Engineer: The target is an XRE family transcriptional regulator, or possibly one domain of it: MIDKMAQFTVFGKDIKKRLIDLEHTQVWLIEQVRQTTGLYFDDSYLYKIQTGQLATPKIVSAIRDILELPGDERSG

The starting design is a 70-residue minibinder: MSELERLARELGGPFASMYEHILNTPGIDVSYVEEHYDDIMEDMGPDSEEAKLVARFFELLIEEVRRRKQ

How does it sit?

Analyst: On the binder's second helix, P14 rests against target S44, Y45 and K48, M18 and H21 against target Y40, and S17 hydrogen-bonds to target Y40 and D42. On the third helix, Y32 and H36 hydrogen-bond to the target's Y40 backbone, E35 forms a salt bridge with target K58, and D39, I40, E42 and D43 line the target's L54 to K58 stretch. All structures and outcomes here are computed, not measured.

Engineer: Should the P14D candidate bind worse than the starting design?

Analyst: Yes, it is predicted to bind far worse. Proline's ring lies against target S44, Y45 and K48, and a charged aspartate probably fits that spot poorly. The candidate has no reliable pose, so its new contacts are unknown.

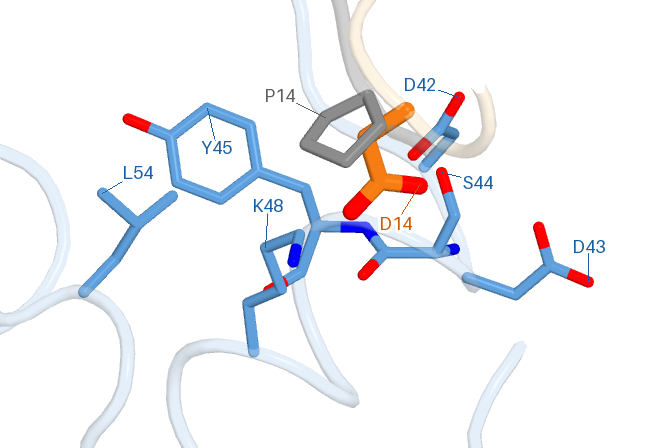
P14D laid onto the earlier design's pose near target S44, Y45 and K48, with the old side chain gray, the new one orange and target residues blue. Only one of the repeated predictions is pictured each time, with dashes for its possible hydrogen bonds; a bond that most other predictions lack is treated as absent in the text.

Engineer: Does M18Q strengthen or weaken the complex?

Analyst: It weakens the modelled complex greatly. Methionine packs against the target's Y40 ring, whereas the glutamine candidate cannot be placed with confidence. A polar amide is probably a poor substitute for that nonpolar contact.

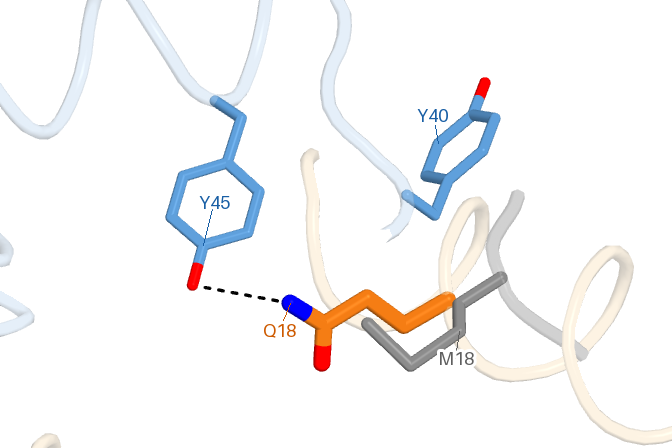
M18Q with target Y40 and Y45.

Engineer: Is G13D an improvement?

Analyst: Yes, a predicted improvement, and it becomes the working design. Glycine in this binder loop only grazes target S44. Aspartate packs against it, and the residue's backbone hydrogen-bonds to target K48. Those gains apparently outweigh the loss of binder S17's hydrogen bonds to target Y40 and D42.

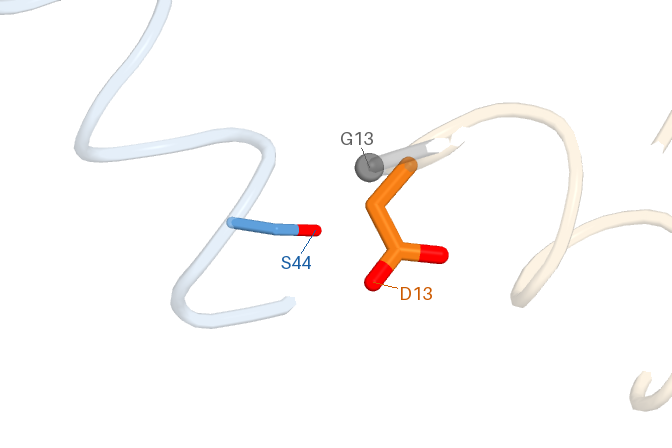
G13D with target S44.

Engineer: Should E42F bind worse than the working design?

Analyst: Yes, worse, by prediction. Both glutamate and phenylalanine lie against target P57, so the contacts don't explain the drop.

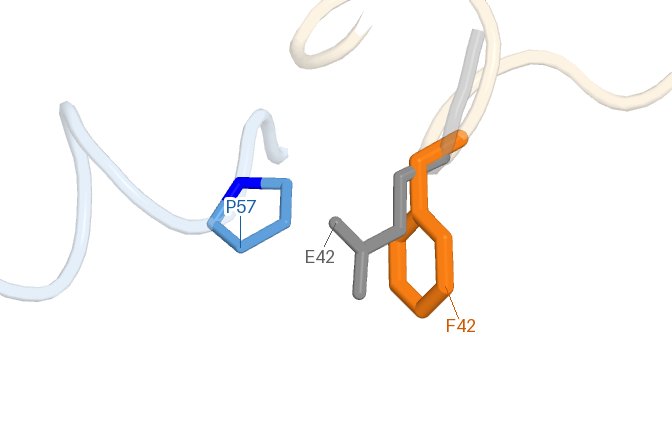
E42F with target P57.

Engineer: Does S17G strengthen or weaken binding?

Analyst: Neither, in the prediction, so serine stays. By now it only brushes target Y40 and D42, and glycine still brushes Y40. There seems to be little to lose.

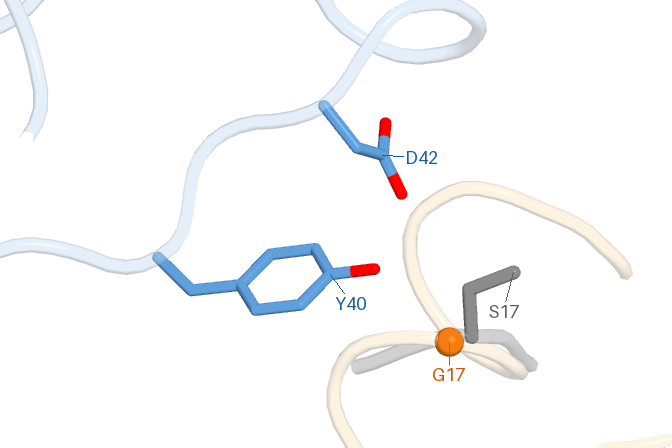
S17G with target Y40 and D42.

Engineer: Is H21A/D38R an improvement?

Analyst: No, a large predicted regression. Alanine still touches target Y40 but offers much less surface than histidine. Binder D38 has no steady contact, while arginine brings a positive charge close to the target's positive K58. Either swap could be responsible, and new packing between binder Y32 and target L39 doesn't compensate.

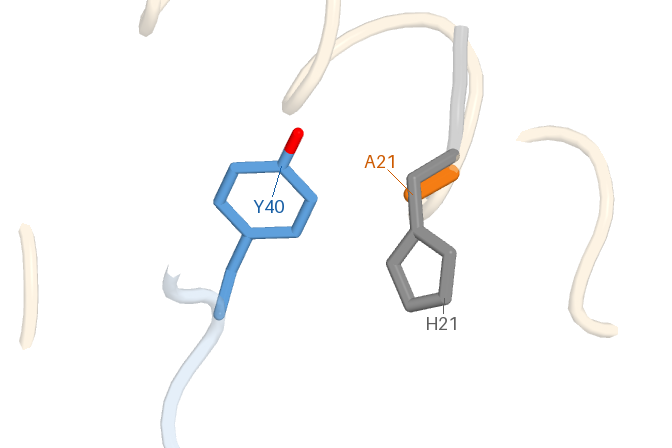
H21A with target Y40.

Engineer: Should H36N/D38E bind worse?

Analyst: No, it is expected to bind better, and both swaps join the working design. Asparagine keeps histidine's packing on target L39 and Y40 and its hydrogen bond to the Y40 backbone. Glutamate just reaches target K58. Binder Y32 now packs against target L39 and Y40, and binder D39 against L39, while binder E35 loses its L39 contact and K58 salt bridge. The smaller asparagine may let its neighbours settle closer, but the two swaps' effects can't be separated.

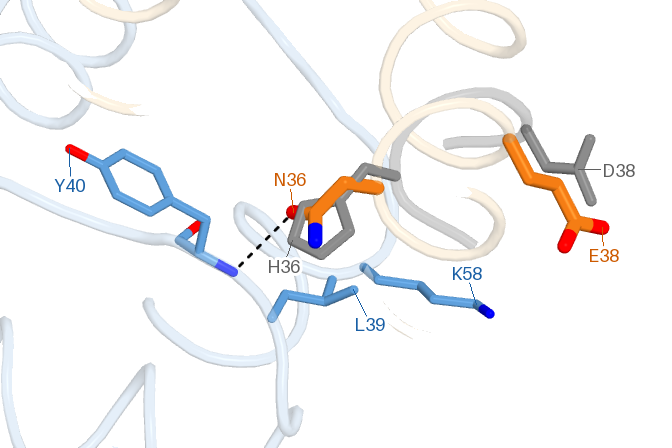
H36N/D38E with target L39, Y40 and K58.

Engineer: Does E42D strengthen or weaken the complex?

Analyst: The prediction is about level, so glutamate stays. The shorter acid still rests on target P57, which suggests the extra length matters little.

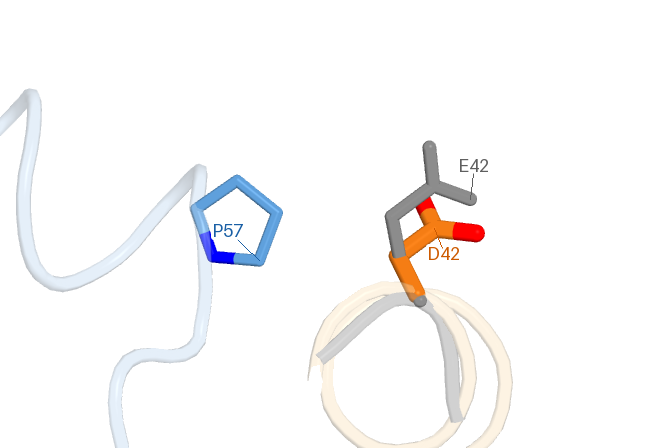
E42D with target P57.

Engineer: Does D43T improve binding?

Analyst: No, predicted binding declines. The binder's aspartate packs against target A55 and T56 and hydrogen-bonds to the A55 backbone. Threonine touches A55 and P57 but makes no such bond. That loss is the likely cost, even though binder I40 gains contact with target Y45.

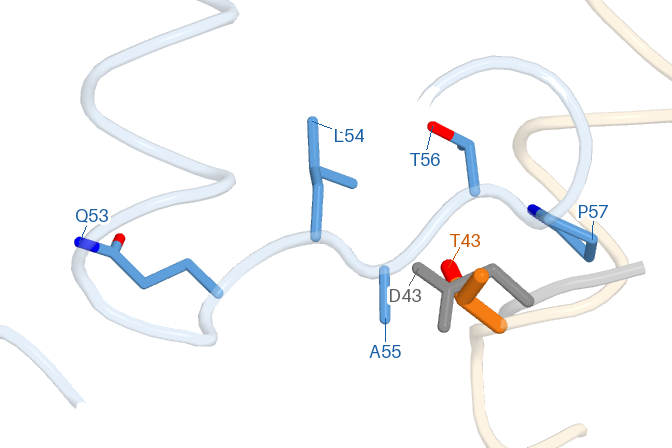
D43T with target Q53, L54, A55, T56 and P57.

Engineer: Should S17T/N36M bind worse?

Analyst: Yes, far worse in the model. Threonine, like serine, hardly touches target Y40 and D42. Methionine keeps the packing on target L39 and Y40 but drops the backbone hydrogen bond, and binder D39 leaves L39. Binder E35 regains its L39 contact and salt bridge, and binder D43 reaches target L54. The missing hydrogen bond is the likelier cause, though the pair can't establish that.

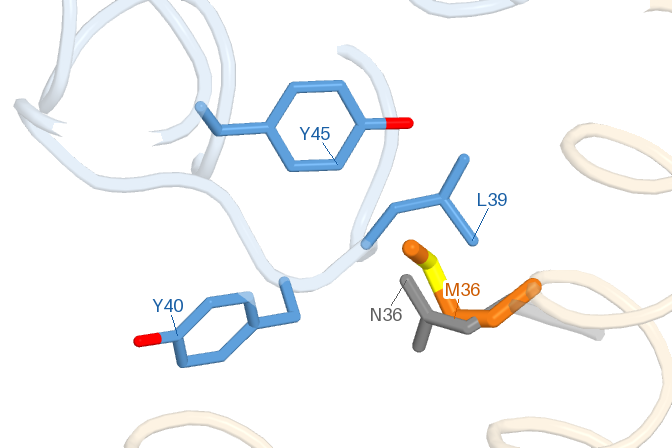
N36M with target L39, Y40 and Y45.

Engineer: Which way does S17D move binding?

Analyst: Neither way, as computed, and it isn't kept. Aspartate replaces serine's faint contacts with a negative charge near the target's acidic D42 and D43, while binder M18 gains a backbone hydrogen bond to target Y40. The two effects may cancel.

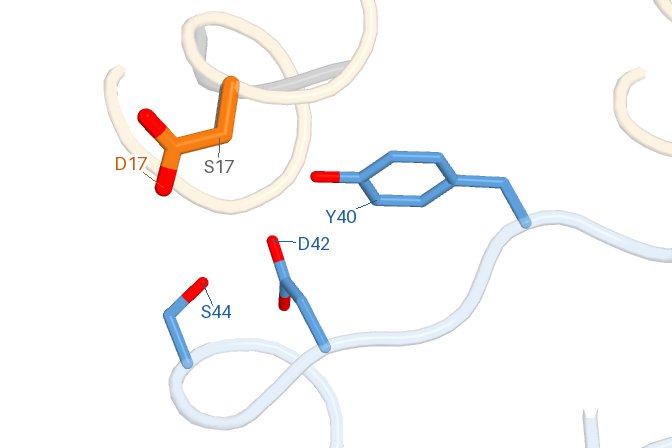
S17D with target Y40, D42 and S44.

Engineer: Is N36P/E42W an improvement?

Analyst: No, it is predicted to be much worse. Proline loses asparagine's hold on target Y40 and scarcely touches target L39, which binder D39 also leaves. It may distort the helix too. Tryptophan lies on target P57 as glutamate does, but since phenylalanine there is unfavorable, both swaps could contribute.

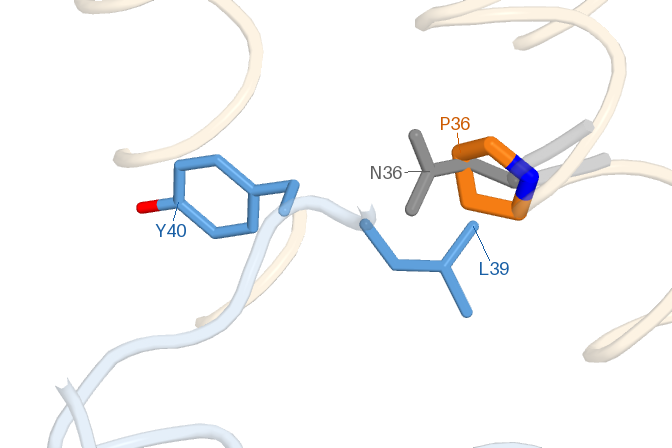
N36P with target L39 and Y40.

Engineer: Should M18F bind worse?

Analyst: No, it should bind about the same, so methionine stays. Both side chains pack against target Y40. Together with the glutamine result, this suggests that nonpolar character matters more here than exact shape.

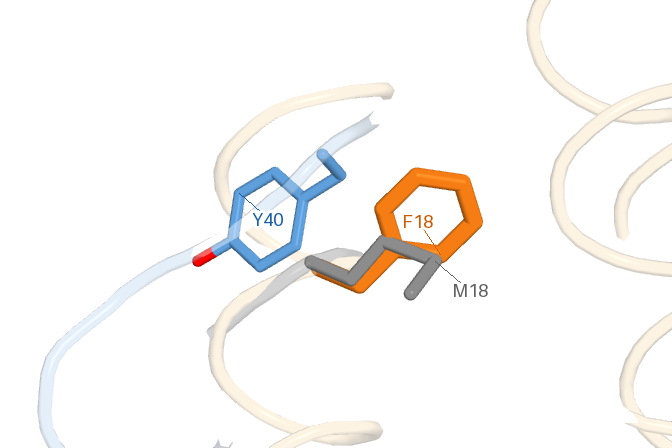
M18F with target Y40.

Engineer: Does D13I/D39Y strengthen or weaken the complex?

Analyst: It weakens the predicted complex sharply. Isoleucine packs against target S44 and K48, but the backbone hydrogen bond to K48 is gone. Binder D39 touches target L39, T56, P57 and K58 and hydrogen-bonds to the backbone of K58 and I59. Tyrosine keeps only the L39 and K58 packing, and binder I40 loses target T56. A small carboxylate probably suits those backbone amides better than a bulky ring, though both swaps remove hydrogen bonds.

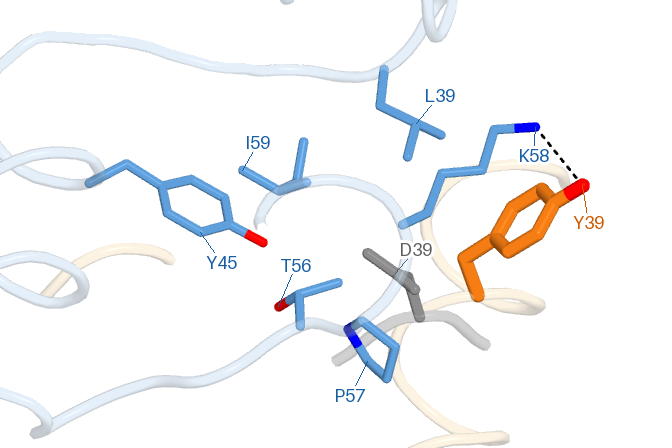
D39Y with target L39, Y45, T56, P57, K58 and I59.

Engineer: Is M18V/Y32V an improvement?

Analyst: No, a large regression is predicted. V18 still touches target Y40. Binder Y32 covers target G38, L39 and Y40 and hydrogen-bonds to the Y40 backbone, whereas V32 only skims G38 and L39. Binder D39 also loses target L39, while binder E35 regains its salt bridge and binder D43 touches target L54. Losing tyrosine's reach looks costly, but V18 may share the blame.

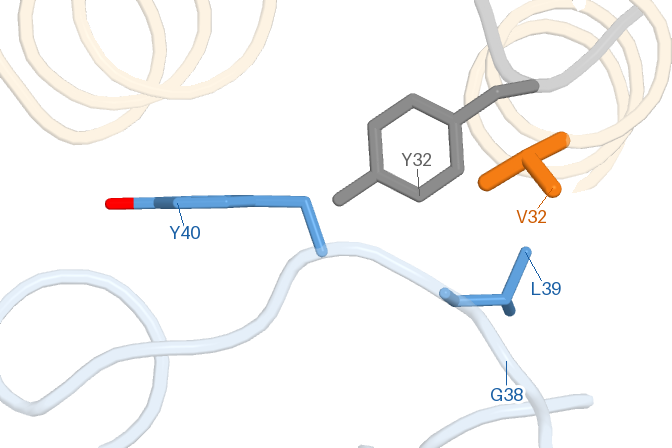
Y32V with target G38, L39 and Y40.

Engineer: Should E35V/N36Y bind worse?

Analyst: Yes, the prediction is far worse. E35 only grazes target L39, while valine packs on target K58. Tyrosine keeps the Y40 backbone hydrogen bond but packs against target L39 and Y45 instead of L39 and Y40. Binder M18 also reaches Y45, while binder D13, Y32 and D39 lose their packing on target S44, Y40 and L39 respectively. The large ring may displace its neighbours, although valine's part is unknown.

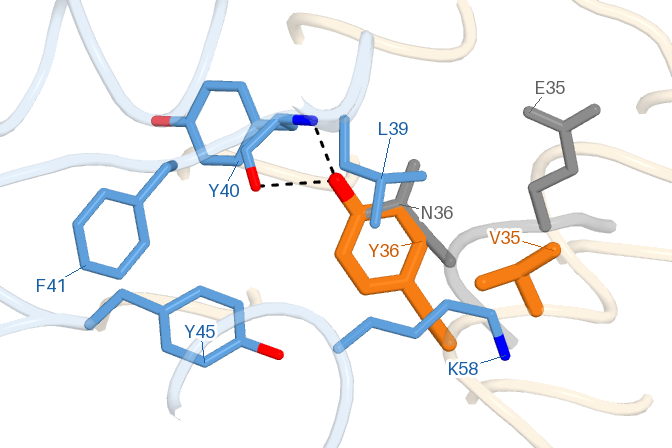
E35V/N36Y with target L39, Y40, F41, Y45 and K58.

Engineer: Does N36L strengthen or weaken the complex?

Analyst: It weakens it, according to the model. Leucine is close to asparagine in size and still packs on target L39 and Y40, but its side chain cannot hydrogen-bond to the Y40 backbone. Binder Y32 loses its packing on both residues, and binder D39 loses L39. Binder M18 reaching target Y45 and binder E35 recovering its contacts don't make up for it. This single swap suggests that asparagine's polar amide matters.

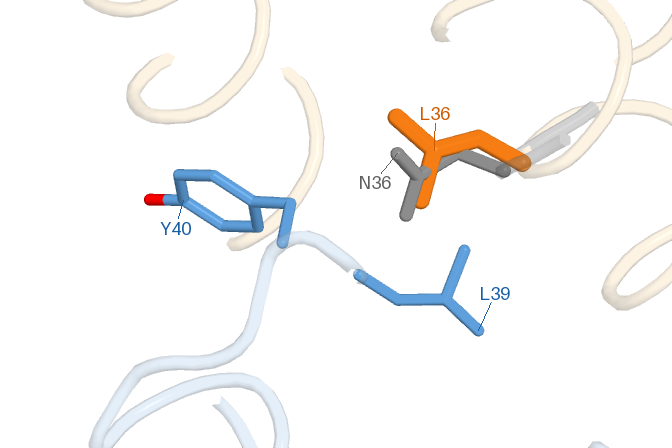
N36L with target L39 and Y40.

Engineer: Which design is best overall?

Analyst: The one carrying G13D/H36N/D38E, which has a confidently modelled interface and is predicted to bind far better than the start: MSELERLARELGDPFASMYEHILNTPGIDVSYVEENYEDIMEDMGPDSEEAKLVARFFELLIEEVRRRKQ

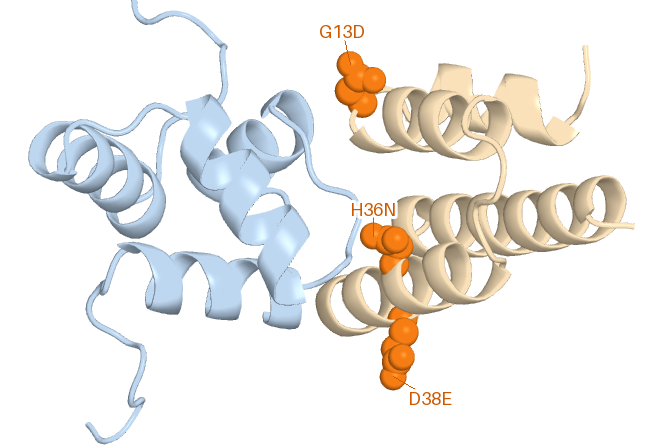
The whole final complex, with the target pale blue, the binder pale orange and side chains that differ from the start shown as orange spheres.

Engineer: What does this target want from a binder?

Analyst: The predictions favor a binder that surrounds target L39 and Y40 and hydrogen-bonds to the target's loop backbone. Around Y40, that means a nonpolar methionine or phenylalanine at binder position 18 and a compact, polar asparagine at 36, with Y32 and H21 probably worth keeping. Binder D43, and probably D39, supply short acidic side chains for the target backbone at A55, K58 and I59. At the other end, binder D13 and P14 fit against target S44, Y45 and K48.

Binder position 17 tolerates glycine or aspartate, position 42 takes either acid, and binder E35's salt bridge appears dispensable. The predictions disfavor aspartate at 14, glutamine at 18, leucine at 36, phenylalanine at 42 and threonine at 43. Paired swaps also suggest avoiding proline or bulky side chains at 36, a large ring at 39 and a positive charge at 38, beside target K58.